The starting design is a 64-residue minibinder whose two helices lie against 6,7-dimethyl-8-ribityllumazine synthase from Saccharophagus degradans. All structures and binding effects here are computed, not measured.

Target sequence: MTIKVIEGDFKASTGKYALLVSRWNSFVVEHLKDGAIDTLRRHGISDENIEVIYAPGAFEFPLAAQKLADAKRYDAIIALGAVIRGGTPHFDYVAGECTKGLAQVSLNAGLPITFGVLTVDSIEQAIERSGTKAGNKGAEAASTALEMVSLISKI

Starting design: SYKNMTKEEQLKELLEEFELVVKFAKREFKKGIKEGDEELKEEVRQFMKKAVEYYEEEKKEILQ

A model of the two together, with the target as the first chain:
Amino acid sequence: MTIKVIEGDFKASTGKYALLVSRWNSFVVEHLKDGAIDTLRRHGISDENIEVIYAPGAFEFPLAAQKLADAKRYDAIIALGAVIRGGTPHFDYVAGECTKGLAQVSLNAGLPITFGVLTVDSIEQAIERSGTKAGNKGAEAASTALEMVSLISKI
Amino acid sequence: SYKNMTKEEQLKELLEEFELVVKFAKREFKKGIKEGDEELKEEVRQFMKKAVEYYEEEKKEILQ
């Protein structure tokens, strides 16, 4: 068997991370942020290499992410927020714009942007998807960012 | 969501979210008891500690 396998790993995680966080007042979003920070710390990322940037909401994420990417100070962006149907005007528009815009910035900049934005039908569902460690989407997004930084360094 | 809301309305929304958080935490803690999952029980305790801290600070901000 001679197929070469290249993967990201967590053996010696490095890099500077921007947490792009929705300011919209919710415990859910703050808990996503805490999960992401905990994950970065557990993998040895020092606090001076973690920056938190608050934007007014997820709709503003693509522009904010573009500015962060253009600054060329970060190895990854971790986007954290919640878009809740009925609690967020224009739910489908905001969710779609956020997702597509972040993907476009990531490809244009060659920079990993990982997605810990909950798109849910209710605040109760948002709580469930941010609640315990196994379900914290911010922690998952941070893990993906660490893995992508590692992968990109090898390819 | 808080823009143009009275302090009473802001406090009401804050309390409603807190009640849902407590409901979730109680369910998860009962699951930890039923399954003998000490790690889950401790995780829920820390979750609630952070939730209480968040809601007390937000209440303070609204009432200032």

The binder's Val21, Phe47, Ala51, Tyr54 and Tyr55 surround target Phe27. On the binder's first helix, Glu17 hydrogen-bonds to target Ser26 and the Phe27 backbone, Phe24 rests on target Ile127, Glu128 and Gly131, and Lys23 and Arg27 form salt bridges with target Glu124 and Glu128, respectively. On the second, Leu40 and Glu43 meet target Thr132 and Lys133.

## Design 1

After p.Phe47Tyr/p.Ala51Ser, the binder is predicted to gain affinity over the start. Tyr47 stays against target His31 and Gly131 but leaves target Phe27, while Ser51 trades contact with that ring for a hydrogen bond to target His31. A small hydroxyl side chain plausibly suits the histidine, though neither edit can be credited alone. Both enter the working design.

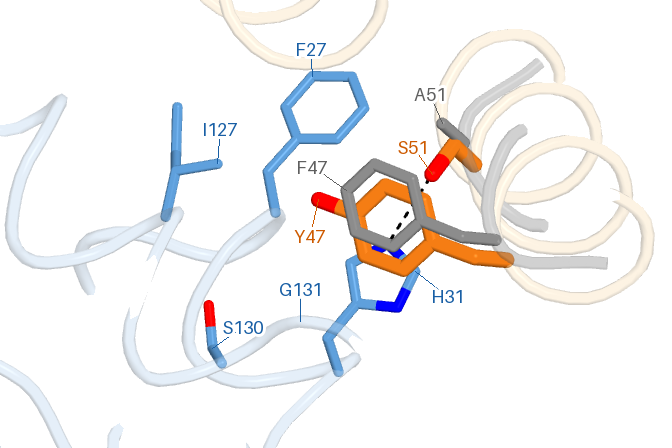
The p.Phe47Tyr/p.Ala51Ser edits, with old side chains gray, new ones orange, and target residues including Phe27, His31 and Gly131 blue. These views use one predicted model apiece and draw its polar contacts as dashes; the discussion ignores those that don't recur across predictions.

## Design 2

The edits p.Lys50Asn/p.Tyr54Ile/p.Gln64Arg are expected, with some doubt, to lower affinity. Beforehand, Lys50 touches target Asp34, Tyr54 covers target Ser26, Phe27 and Glu30, and Gln64 has no lasting partner. The edited binder cannot be placed reliably, so the cause is unclear. The working design stands.

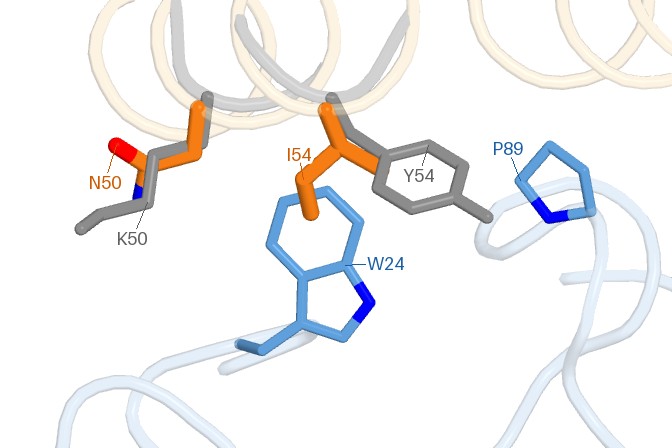
The p.Lys50Asn/p.Tyr54Ile edits with target Trp24 and Pro89, the old binder overlaid on the new pose.

## Design 3

The p.Ser1Asn mutant is classed as affinity-neutral in prediction. Asn1 rests against target Trp24, which serine only grazes, but a contact at the presumably mobile terminus may be worth little. The edit is not kept.

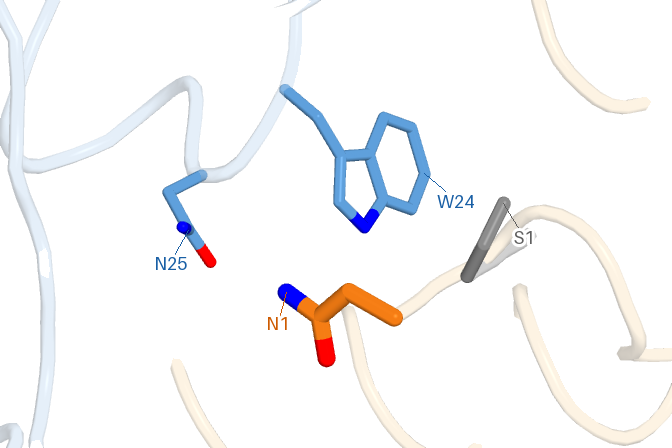
The p.Ser1Asn edit beside target Trp24 and Asn25.

## Design 4

Relative to the working design, p.Glu58Gln makes a poorer predicted binder. Glu58, on the second helix, only brushes target Ser26, and removing its charge leaves no trustworthy pose. So faint a contact does not explain the loss. Glu58 stays.

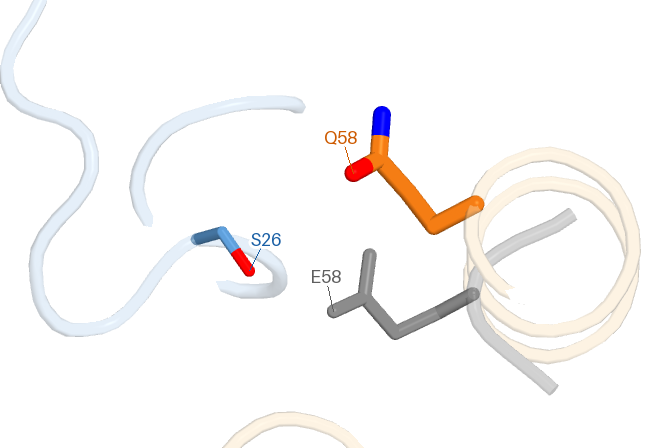
The p.Glu58Gln edit with target Ser26.

## Design 5

After p.Phe24Tyr, the binder shows a computed gain in affinity. The ring keeps its place on target Ile127, Glu128 and Gly131, and the new hydroxyl hydrogen-bonds to the backbone of target Thr132. The gain likely comes from adding a polar anchor without sacrificing packing. Binder Tyr54 also switches its hydrogen bond from target Ser26 to Asp34. The edit is kept.

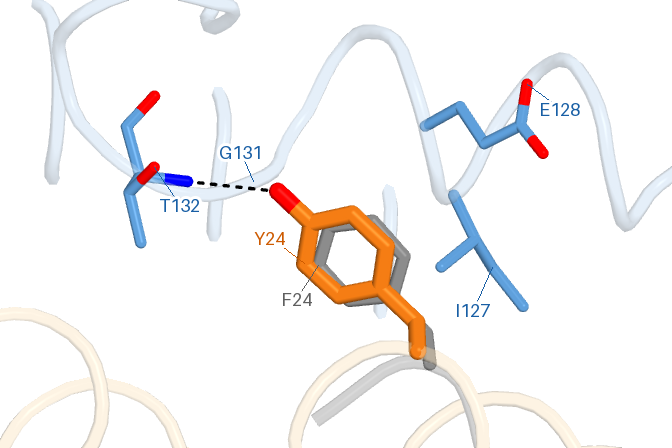
The p.Phe24Tyr edit among target Ile127, Glu128, Gly131 and Thr132.

## Design 6

Together, p.Tyr24Gly/p.Arg27Lys/p.Tyr47Thr are expected to lower affinity sharply. They remove both rings that meet target Gly131 and alter the salt-bridge partner of target Glu128, and no dependable pose emerges. Lost packing and a helix loosened by glycine are plausible causes, but cannot be separated. All three are dropped.

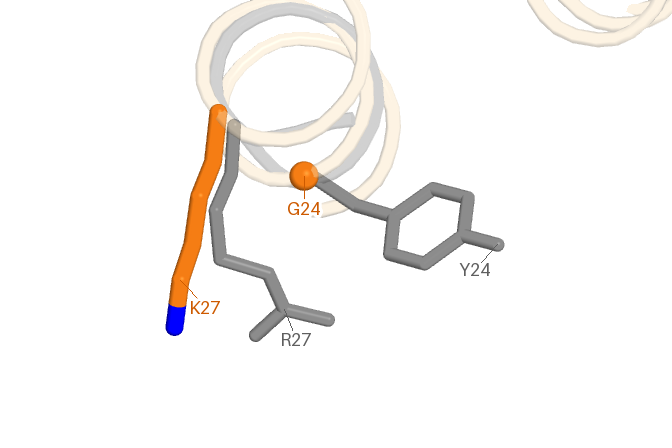
The p.Tyr24Gly/p.Arg27Lys edits, the old binder overlaid on the new pose, with no target residue near enough to draw.

## Design 7

The p.Glu43Asp/p.Glu58Gln mutant is predicted to be strongly affinity-reducing. The shorter Asp43 only skims target Gly131 and Thr132, and position 58 has no stable partner before or after. The binder shifts, with Tyr24 moving from target Glu128 to Glu124. A weaker hold on target Thr132 may contribute, although p.Glu58Gln has already fared poorly alone. Neither is kept.

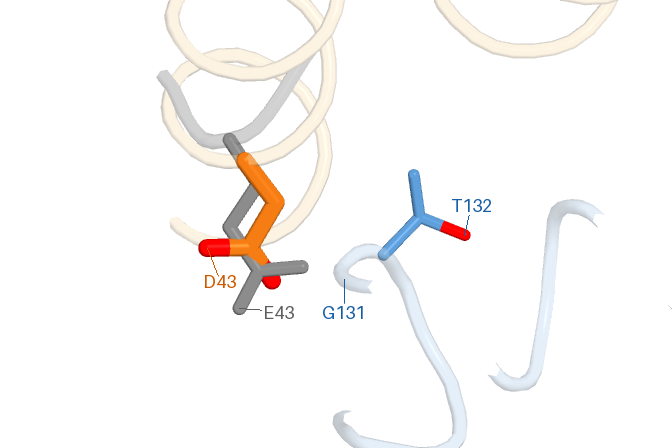
The p.Glu43Asp edit with target Gly131 and Thr132, the old binder overlaid on the new pose.

## Design 8

Relative to the working design, p.Ser1Asn/p.Tyr2Arg/p.Glu58Asp makes a far poorer predicted binder. None of the replaced residues holds the target steadily, and the new placement is uncertain, so contacts offer no explanation. The working design is unchanged.

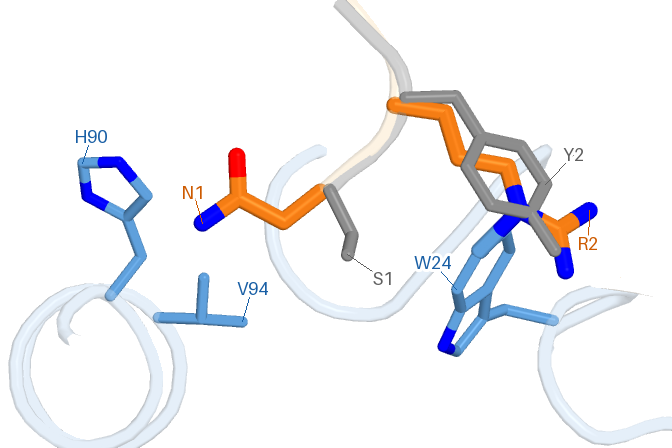
The p.Ser1Asn/p.Tyr2Arg edits with target Trp24, His90 and Val94, the old binder overlaid on the new pose.

## Design 9

After p.Ser1Asn/p.Glu17Ile/p.Glu43Asp, the binder gains modelled affinity. Asn1 reaches target Trp24, and Ile17 sits against target Phe27 and Ile123, hydrophobic neighbours that probably prefer it to a carboxylate. Asp43 now meets target Thr132 and Lys133, hydrogen-bonding to the latter's backbone, unlike its loose fit in design 7. Individual contributions are unresolved, and all three go forward.

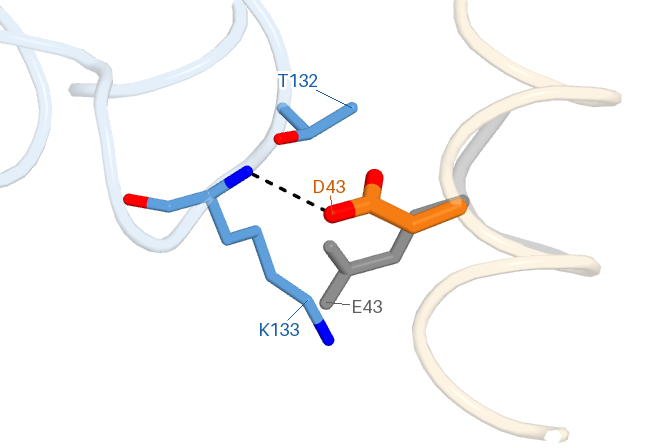
The p.Glu43Asp edit beside target Thr132 and Lys133.

## Design 10

In this binder, p.Glu58Gln is expected to raise affinity slightly. Both glutamate and glutamine hydrogen-bond to target Ser26, while Tyr54 gains a bond to the backbone of target Glu30. The contrast with design 4 suggests that the neutral amide helps only in certain backgrounds, perhaps where position 58 already engages that serine. The edit is kept.

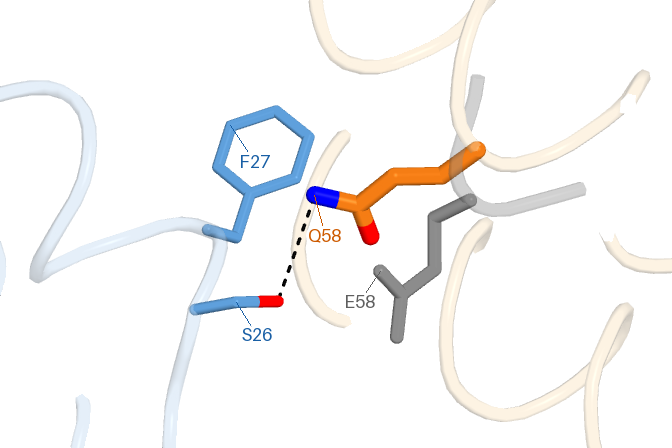
The p.Glu58Gln edit near target Ser26 and Phe27.

## Design 11

The p.Val21Ile/p.Glu39Gln/p.Ser51Leu mutant is computed to be strongly affinity-reducing. Val21 and Ser51 both touch target Phe27, so larger replacements may crowd it. Leucine also cannot hydrogen-bond to target His31, and Gln39 removes a charge near target Lys133. Without a reliable pose, these remain possibilities. The edits are discarded.

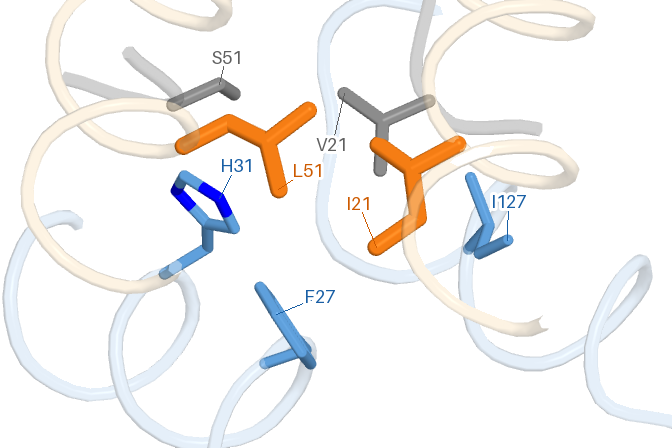
The p.Val21Ile/p.Ser51Leu edits with target Phe27, His31 and Ile127.

## Design 12

Relative to the working design, p.Asp43Glu/p.Tyr54His/p.Gln64Arg gives about equal predicted binding. Glu43 retains the salt bridge that Asp43 now makes with target Lys133. His54 preserves tyrosine's packing and its hydrogen bond to target Asp34, and Arg64 finds no regular partner. Similar chemistry seems to do similar work, and none is adopted.

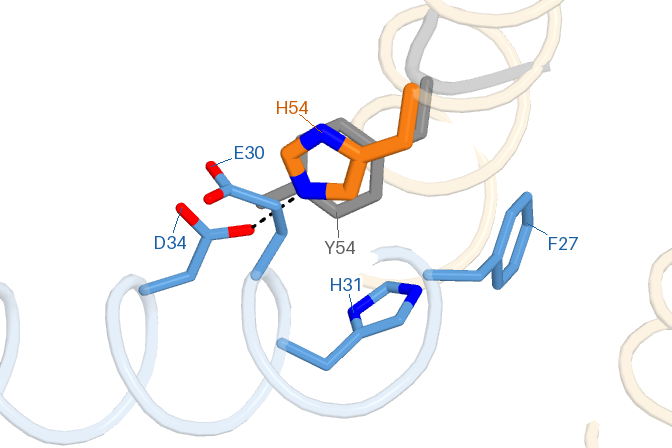
The p.Tyr54His edit with target Phe27, Glu30, His31 and Asp34.

## Design 13

After p.Lys50Asn/p.Tyr54Ile, the binder is predicted to gain affinity. Both positions give up their polar bonds to target Asp34, but Ile54 still covers target Phe27, Glu30 and His31, and binder Glu39 gains a salt bridge to target Lys133. Packing may matter more than hydrogen bonding at position 54. The pair's probable loss in design 2 could reflect the earlier background or the accompanying p.Gln64Arg. Both edits are kept.

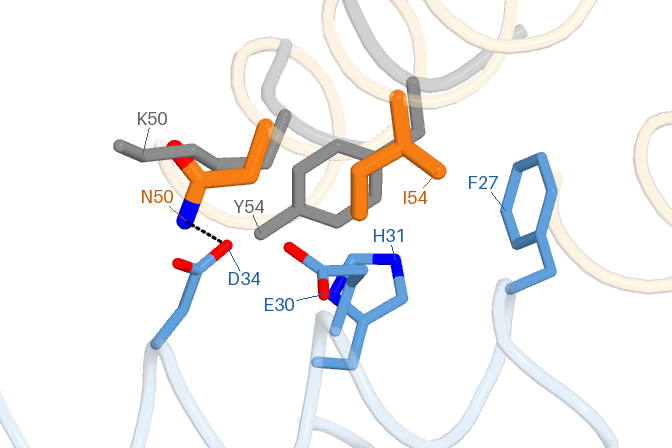
The p.Lys50Asn/p.Tyr54Ile edits with target Phe27, Glu30, His31 and Asp34.

## Design 14

The edits p.Val21Ala/p.Val44Ala/p.Val52Ile are expected to raise affinity slightly. Ala21 keeps target Phe27 but loses target Ile127, position 44 still grazes target Thr132, and position 52 makes no persistent contact. Binder Tyr24 and Glu28 each gain a hydrogen bond to target Thr132, perhaps because smaller side chains let the helices settle differently. All three are carried forward.

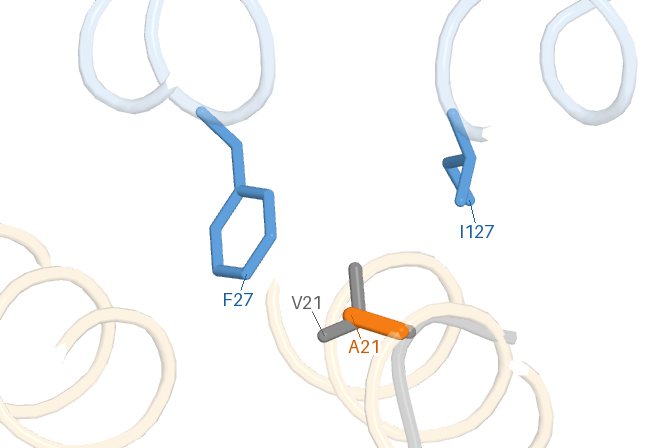
The p.Val21Ala edit with target Phe27 and Ile127.

## Design 15

The p.Tyr24Thr/p.Glu39Asp/p.Ala44Thr mutant is predicted to be affinity-reducing. Thr24 reaches only target Ile127, the shorter Asp39 loses the salt bridge to target Lys133, and Thr44 remains marginal. Binder Arg27 swaps target Glu128 for Glu124, and binder Glu28 leaves target Thr132. Reduced reach at positions 24 and 39 is a likely cause. The edits are dropped.

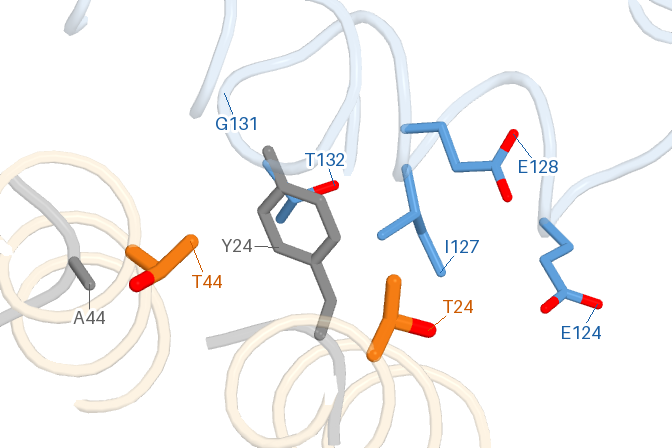
The p.Tyr24Thr/p.Ala44Thr edits with target Glu124, Ile127, Glu128, Gly131 and Thr132.

## What the predictions favor

Design 14 is the best overall, with far better predicted binding than the start and a confidently modelled interface.

Final design: NYKNMTKEEQLKELLEIFELAVKYAKREFKKGIKEGDEELKEDARQYMKNSIEIYEEQKKEILQ

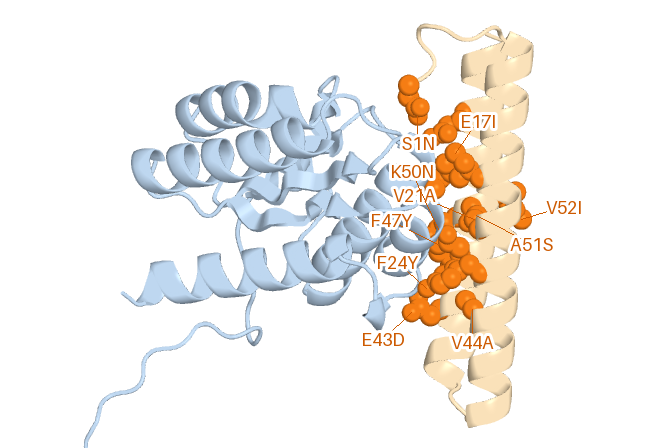
The final complex, with the target pale blue, the binder pale orange, and side chains that differ from the start as orange spheres.

The predictions favor a hydrophobic cradle for target Phe27, built from binder Ile17, Phe18, Ala21 and Ile54. Beside it, small, polar Ser51 and aromatic Tyr47 engage target His31, while Gln58 hydrogen-bonds to target Ser26.

They also favor tyrosine at binder position 24, the clearest single-edit gain, with its ring across target Ile127, Glu128 and Gly131 and its hydroxyl on target Thr132. Acidic side chains at binder positions 28, 39 and 43 engage target Thr132 and Lys133, and binder Arg27 pairs with target Glu128.

They argue against removing the rings at binder positions 24 and 47, adding bulk at 21 and 51, or shortening or neutralizing Glu39, though these warnings all rest on combined edits. Identical edits at 43, 50, 54 and 58 appear in both predicted gains and losses, so they need judging in the binder that will carry them.